Side-chain swaps in a nanobody against a Salmonella dioxygenase

The target was a 2OG-Fe dioxygenase family protein from Salmonella enterica.

Target sequence: MNMTDEVNIAKYTDMASDLTDKFYITGNVDEAFSNTITRTTAWRNFAKSWFDLQQDGYMADGGTYRSRRYAEFLVDPARQIVEVQPQVPYRQSKALNYLNGDVDRHYLSIAPETISNEAFCHILLECSRILAVKHPETLWRARIFQNRISAQRREPGSPTPEGIHRDGADYVLTILSDRQSVVGGESSMYSADGNTRLSSMLMRDPGDFILLDDRQTMHGVTNIECEKQADTGYRDVMVVMYTAE

Starting nanobody: QVQLVESGGGLVQPGGSLRLSCAASGFTSDDDNNIVMGWFRQAPGQGLEAVAAIFWNRINRYYADSVKGRFTISRDNSKNTLYLQMNSLRAEDTAVYYCAAAANFESFYNSNPSYWGQGTLVTVSS

A model of the two together, with the target as the first chain:
Amino acid sequence: MNMTDEVNIAKYTDMASDLTDKFYITGNVDEAFSNTITRTTAWRNFAKSWFDLQQDGYMADGGTYRSRRYAEFLVDPARQIVEVQPQVPYRQSKALNYLNGDVDRHYLSIAPETISNEAFCHILLECSRILAVKHPETLWRARIFQNRISAQRREPGSPTPEGIHRDGADYVLTILSDRQSVVGGESSMYSADGNTRLSSMLMRDPGDFILLDDRQTMHGVTNIECEKQADTGYRDVMVVMYTAE
Amino acid sequence: QVQLVESGGGLVQPGGSLRLSCAASGFTSDDDNNIVMGWFRQAPGQGLEAVAAIFWNRINRYYADSVKGRFTISRDNSKNTLYLQMNSLRAEDTAVYYCAAAANFESFYNSNPSYWGQGTLVTVSS
Repeated sequence: MNMTDEVNIAKYTDMASDLTDKFYITGNVDEAFSNTITRTTAWRNFAKSWFDLQQDGYMADGGTYRSRRYAEFLVDPARQIVEVQPQVPYRQSKALNYLNGDVDRHYLSIAPETISNEAFCHILLECSRILAVKHPETLWRARIFQNRISAQRREPGSPTPEGIHRDGADYVLTILSDRQSVVGGESSMYSADGNTRLSSMLMRDPGDFILLDDRQTMHGVTNIECEKQADTGYRDVMVVMYTAE
Repeated sequence: QVQLVESGGGLVQPGGSLRLSCAASGFTSDDDNNIVMGWFRQAPGQGLEAVAAIFWNRINRYYADSVKGRFTISRDNSKNTLYLQMNSLRAEDTAVYYCAAAANFESFYNSNPSYWGQGTLVTVSS
């Protein structure tokens, strides 16, 4: 085992310990993961893919501020494989989402060039390696959204229009691709009953992330608004919902 | 220009194993990570079914639910030969198996690959 391997194993172990003890971890992928990626061409192409999302037609408030793409994968950290799943509708139970629960939602698939993108695959595999410390030999179903939340002058956007919630997974990764010309969008993590705020983070830089134990926490994000001198702005995140297969 | 040649089909008993090979030629260094190679099958009287696929990056894979856990797709280091290891074979796996290549996964999954092999017959029977 070389020194790089020892450093990486220690990072995964430390992060897995924090996730066990606190039910969340925060950081930036360039420091937390095995390779710096946010300044690569692969990352720039990954981030550009948010400009080709589809407006979400399933907004209960009638808002037009959210654009998405969706796909499912099986992720194998031991074999370093990301198995593509056929496009299927997204579905949640009504207990988790009163407005859209028990309803199939049909989203545009994540683009082919994004699915095979080195930064995309790196994020999925590295996060799963943290989970593999706690859950050895586990195959993960990853349900993934690319989300753009836009704001217009005097028209805020809501990253979590349902408020403080769970997604219905075992673990949820949220990672910032980019933010431009917006204020707000602070993420907060709460105890399982929603009554105690455990922590908060404003994701500012590309690669800033939050990884949550979705069974032990609830979470929400404050609205975004245009900066004073801007006409439009956006906050781009990828949400990865991991469930043990 | 691109050519795909399958081999390895034959008769096998239920529960047995076979390994299919696909020799590929004619791809250029300009091919991108979106290229998807894999296997389709067609049983008598049935439509084509996408069985398994591997992306040019060798990280992304696809398996049909009917073969998951039993079949493994791989590509050797030369990137010119594709394999399908078929274990725990069942009578319903009987089909002509085709190697194929597509510009992306959507094209592959929707049975619209750019290149097809000639097919190799797999028969699973007592």

The site combined a target strand, Gln80 to Val84, the following loop through Pro86, and a loop and helical stretch from Ser109 to Ser116, with Ala71 and Cys121 nearby. Numbering ran sequentially along each chain, not by an antibody scheme. In the starting binder, CDR2 paired its backbone with the strand, framework Lys68 formed a salt bridge with target Glu83, and CDR1 and CDR3 added side-chain contacts. All structures and outcomes came from computation, not from an assay.

The first mutant had leucine in place of Asn33, lysine in place of Asn34 and tyrosine in place of Asn104. Predicted outcome: a large loss of affinity. In CDR1, Asn33 had grazed target Ser116, while Asn34 had hydrogen-bonded to it and lain against Pro112 and Glu113. Asn104 in CDR3 had also met that proline. The mutant could not be placed reliably, perhaps because larger side chains crowded this patch.

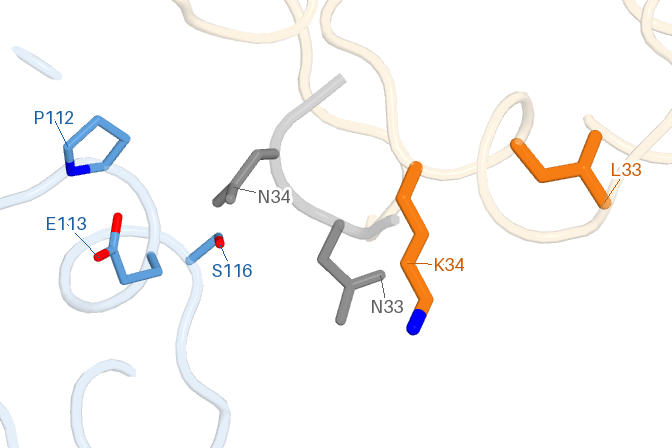
Lysine in place of Asn34 and leucine in place of Asn33, overlaid near Pro112, Glu113 and Ser116, with old side chains gray, new ones orange and target residues blue. The close-ups each come from a single predicted structure, whose polar contacts are dashed; a bond that most other predictions lack is treated as absent in the text.

A mutant with tryptophan in place of Glu106 was built from the starting design. It was predicted to be the stronger binder and became the baseline. This CDR3 glutamate had made no lasting contact, whereas tryptophan rested on target Ser109 and Pro112. Its broad ring probably covered the proline as a charged carboxylate could not. Binder Asn60 also gained a hydrogen bond to the backbone of target Val82.

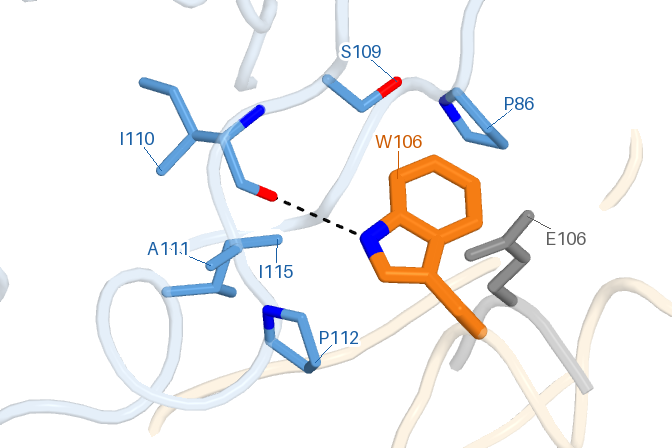
Tryptophan in place of Glu106, beside target Ser109, Pro112 and Ile115.

With valine in place of Asn60, isoleucine in place of Phe105 and leucine in place of Ser107, the next mutant was modelled as a severely compromised binder. In CDR2, Val60 exchanged that hydrogen bond for packing against target Ile115. In CDR3, Ile105 only brushed target Val84, where phenylalanine had packed, and position 107 still had no stable partner. Binder Trp106 and Tyr109 gained contacts, but Phe55 lost target Val84 and Ile115, and Tyr62 lost target Pro86. That loosening of CDR2 may have explained the result.

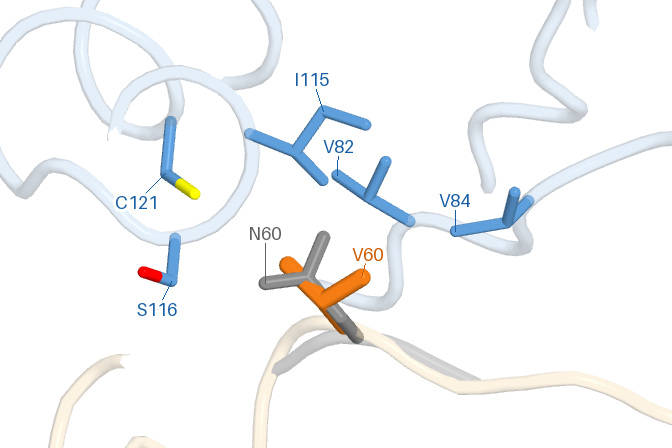
Valine in place of Asn60, near target Val82, Val84 and Ile115.

Next came isoleucine in place of Phe105 with leucine in place of Tyr109, both in CDR3. Predicted outcome: a gain of affinity, so both swaps were kept. Ile105 maintained the contact with target Val84, while Leu109 only skimmed target Pro86, on which tyrosine had rested. Binder Asn60 lost its bond to target Val82, but Trp106 now reached target Val84 and Ile115. Smaller neighbors may have let the tryptophan settle onto these nonpolar side chains.

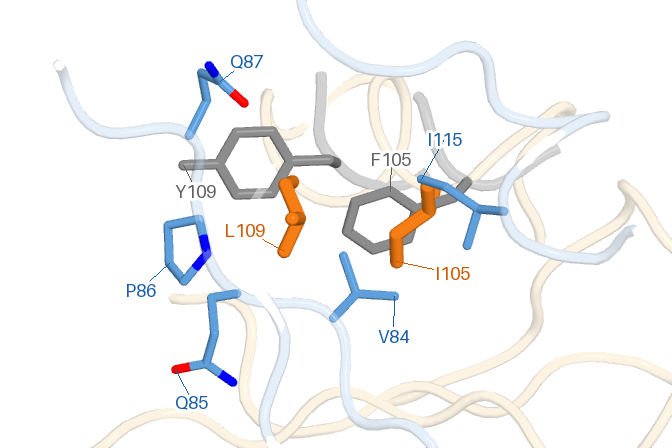
Isoleucine in place of Phe105 and leucine in place of Tyr109, near target Val84, Gln85 and Pro86.

That baseline received aspartate in place of Asn33, histidine in place of Phe55 and valine in place of Asn60. The mutant was computed to bind more strongly, and all three swaps were carried forward. Asp33 made no steady contact. In CDR2, His55 kept target Ser116 but gave up Val84 and Ile115. Val60 still packed against target Ile115, without asparagine's hydrogen bond to its backbone, and an unfavorable approach of binder Lys68 to target Arg141 disappeared. Valine plausibly suited its nonpolar neighbor, though no swap was isolated. Since Val60 and Ile105 had now each appeared in a gain, their earlier setback probably reflected Leu107 or the combination.

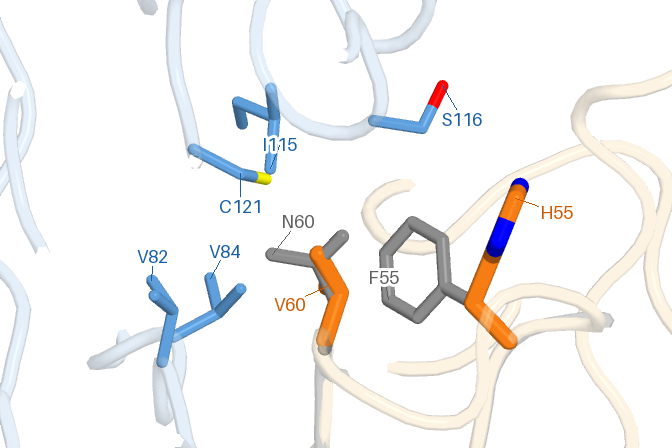
Valine in place of Asn60 and histidine in place of Phe55, near target Val84, Ile115 and Ser116.

The mutant with threonine in place of Val60 and glutamate in place of Trp106 behaved in the prediction as a much poorer binder, with no dependable pose. In the baseline, Trp106 had touched target Ala71, Val84, Ser109, Pro112 and Ile115 and hydrogen-bonded to the backbone of Ile110. Both swaps brought polar groups to a largely nonpolar surface, a likely mismatch.

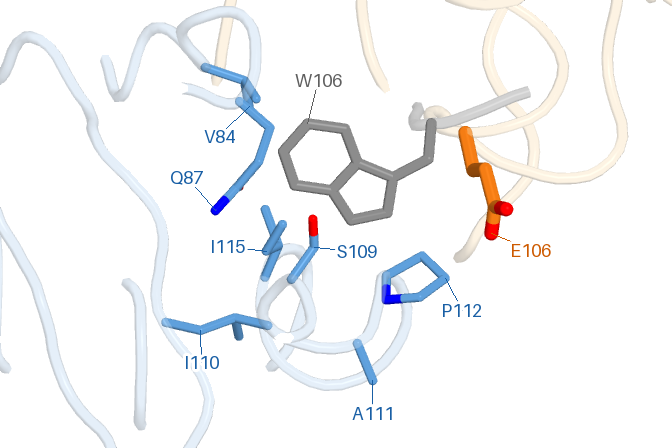
Glutamate in place of Trp106, overlaid on the baseline pose near target Val84, Pro112 and Ile115.

Glutamine in place of His55 was paired with valine in place of Arg61. Predicted outcome: a steep drop in affinity. His55 had met target Ser116, while Arg61 in CDR2 had lain along target Ile81 and made backbone hydrogen bonds with Val82 and Val84. Valine could in principle keep those bonds, so the long side chain may have mattered, but the pose was too uncertain to tell.

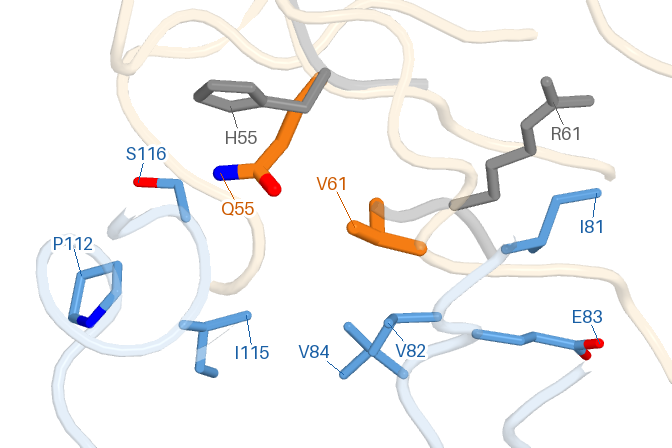
Valine in place of Arg61 and glutamine in place of His55, overlaid near target Ile81, Val82 and Ser116.

Another mutant was built with methionine in place of Asn57, phenylalanine in place of Val60 and valine in place of Asn104. It was predicted to be far weaker than the baseline and found no convincing position. Asn57 in CDR2 had just reached target Ser116, and Asn104 had met target Pro112. The phenyl ring may have been too large for valine's space beside target Ile115.

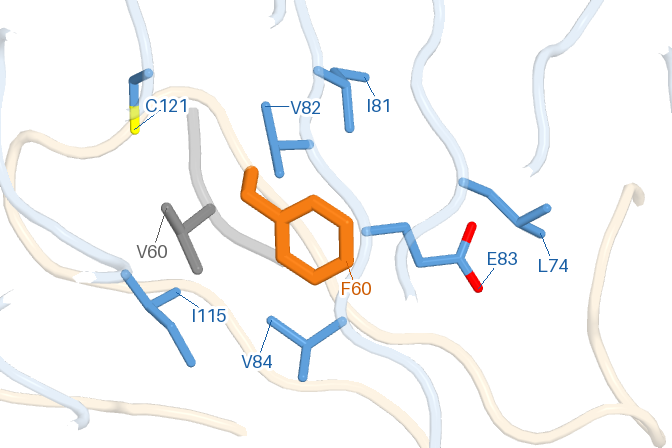
Phenylalanine in place of Val60, overlaid among target Val82, Ile115 and Cys121.

Tyrosine in place of Asn57, lysine in place of Arg61 and arginine in place of Tyr62 gave a binder modelled as badly compromised. No trustworthy pose emerged. Lysine preserved the charge at position 61, but arginine removed the CDR2 ring that had rested on target Pro86. Aromatic rings pair well with proline, making that one possible cause.

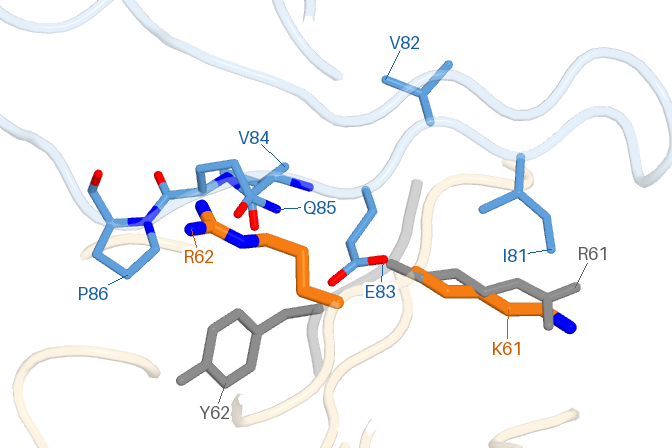
Arginine in place of Tyr62 and lysine in place of Arg61, overlaid along target Ile81 to Pro86.

Then came phenylalanine in place of Asn34, tyrosine in place of His55 and asparagine in place of Ile105. Predicted outcome: a large loss of affinity, with the pose unresolved. The swaps removed the amide that had bonded to target Ser116, enlarged the ring beside that serine, and made a partner of target Val84 polar. Any of these could have contributed.

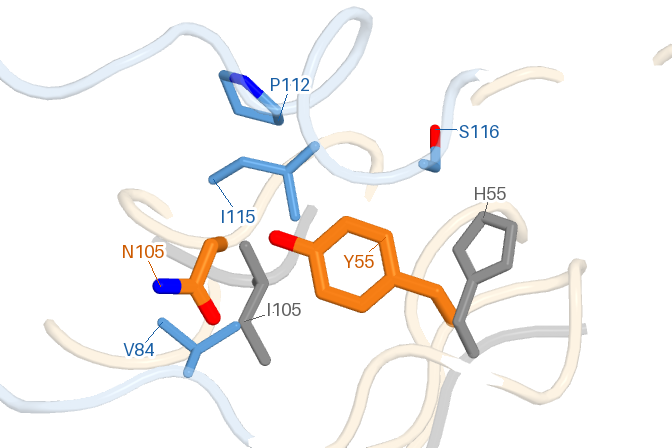
Tyrosine in place of His55 and asparagine in place of Ile105, near target Val84 and Ser116.

The baseline was next given serine in place of His55, methionine in place of Val60 and threonine in place of Trp106. This mutant was expected to bind far more weakly and had no reliable placement. Threonine probably could not span target Ala71, Pro112 and Ile115 as tryptophan had. Serine also offered less surface to target Ser116, and methionine needed more room than valine.

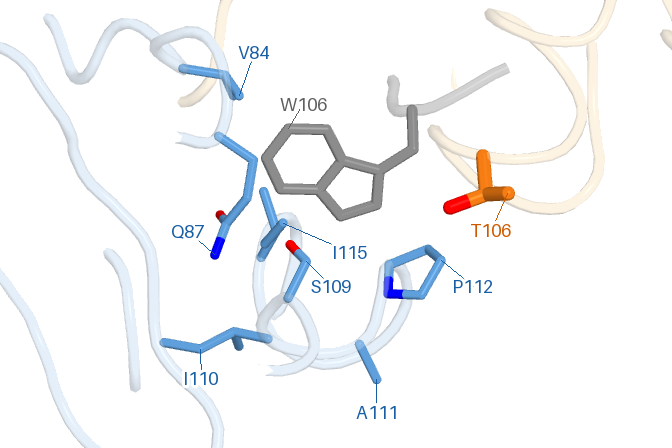
Threonine in place of Trp106, near target Ser109, Pro112 and Ile115.

A mutant with tyrosine in place of each of Ile59, Arg61 and Trp106 was computed to be a greatly impaired binder of uncertain pose. Ile59 in CDR2 had bonded backbone to backbone with target Val82 and packed against it and Cys121. Rings at positions 59 and 61 might have disturbed the strand pairing, so Tyr106 could not be judged alone.

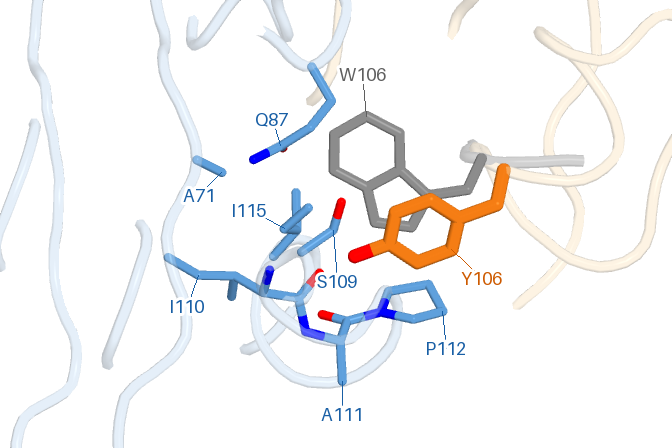
Tyrosine in place of Trp106, overlaid near target Ala71, Ile110 and Pro112.

Arginine in place of Asn57 was combined with tyrosine in place of Trp106 and tryptophan in place of Leu109. Predicted outcome: much lower affinity, without a settled pose. Asn57 and Leu109 had made only glancing contacts, the latter with target Val84 and Gln85. Added bulk there may have interfered, or tyrosine may have lacked tryptophan's coverage and hydrogen-bond geometry.

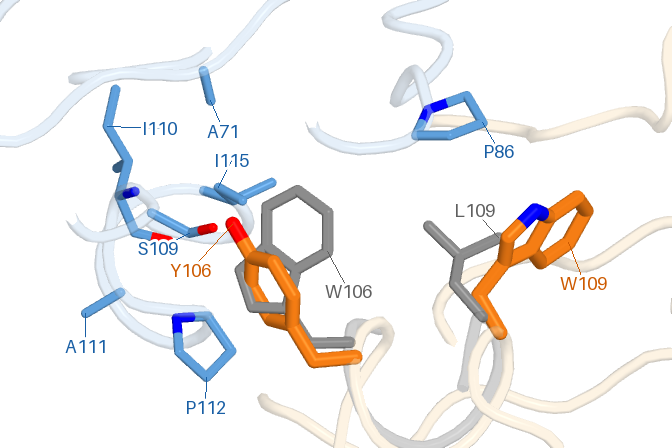
Tyrosine in place of Trp106 and tryptophan in place of Leu109, overlaid near target Pro86, Pro112 and Ile115.

Glutamate in place of Trp106 and tyrosine in place of Leu109 returned two baseline positions to their starting residues. The mutant was predicted to be by far the weaker binder and could not be positioned with confidence. The starting design had found a pose with these residues, so the other retained swaps may have depended on tryptophan's packing around target Pro112.

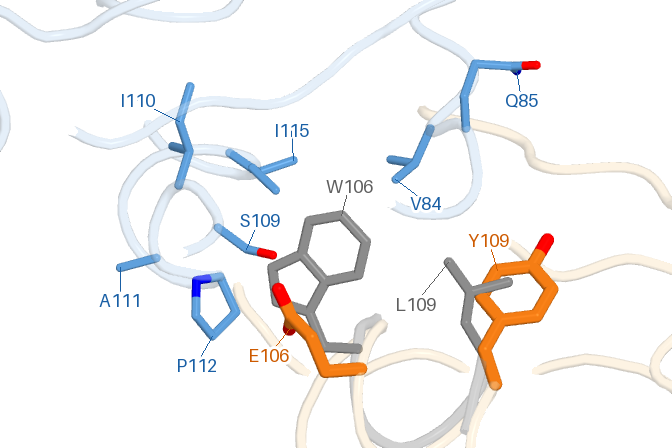
Glutamate in place of Trp106 and tyrosine in place of Leu109, overlaid near target Val84, Gln85 and Pro112.

The best design was the fifth mutant, carrying Asp33, His55, Val60, Ile105, Trp106 and Leu109. It had a confidently modelled interface and was predicted to bind far better than the start.

Final sequence: QVQLVESGGGLVQPGGSLRLSCAASGFTSDDDDNIVMGWFRQAPGQGLEAVAAIHWNRIVRYYADSVKGRFTISRDNSKNTLYLQMNSLRAEDTAVYYCAAAANIWSFLNSNPSYWGQGTLVTVSS

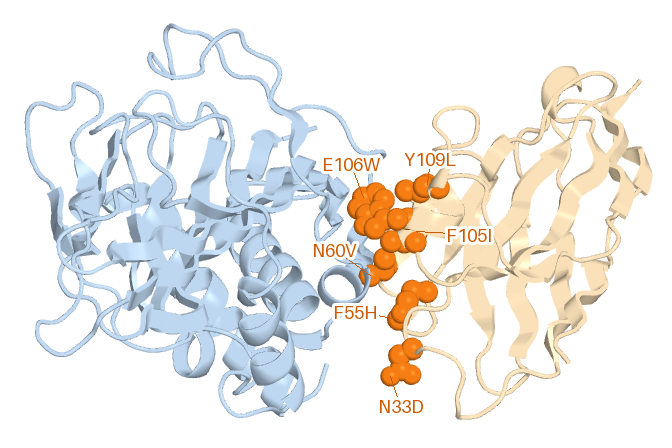
The final complex, with the target pale blue, the binder pale orange and side chains that differ from the start as orange spheres.

The predictions favored tryptophan at binder position 106, covering the target's nonpolar patch around Val84, Pro112 and Ile115 and bonding to the Ile110 backbone, with aliphatic neighbors at binder positions 105 and 109. They also favored CDR2 pairing with the target strand through Ile59 and Arg61, with a compact valine between them. Around this core, binder Tyr62 covered target Pro86, binder Lys68 paired with target Glu83, and the binder's polar Asn34 and His55 met target Ser116. The changes to avoid, all inferred from combined swaps, were replacing Trp106 or Arg61, adding bulk at positions 34, 57, 59 or 60, and making position 105 polar.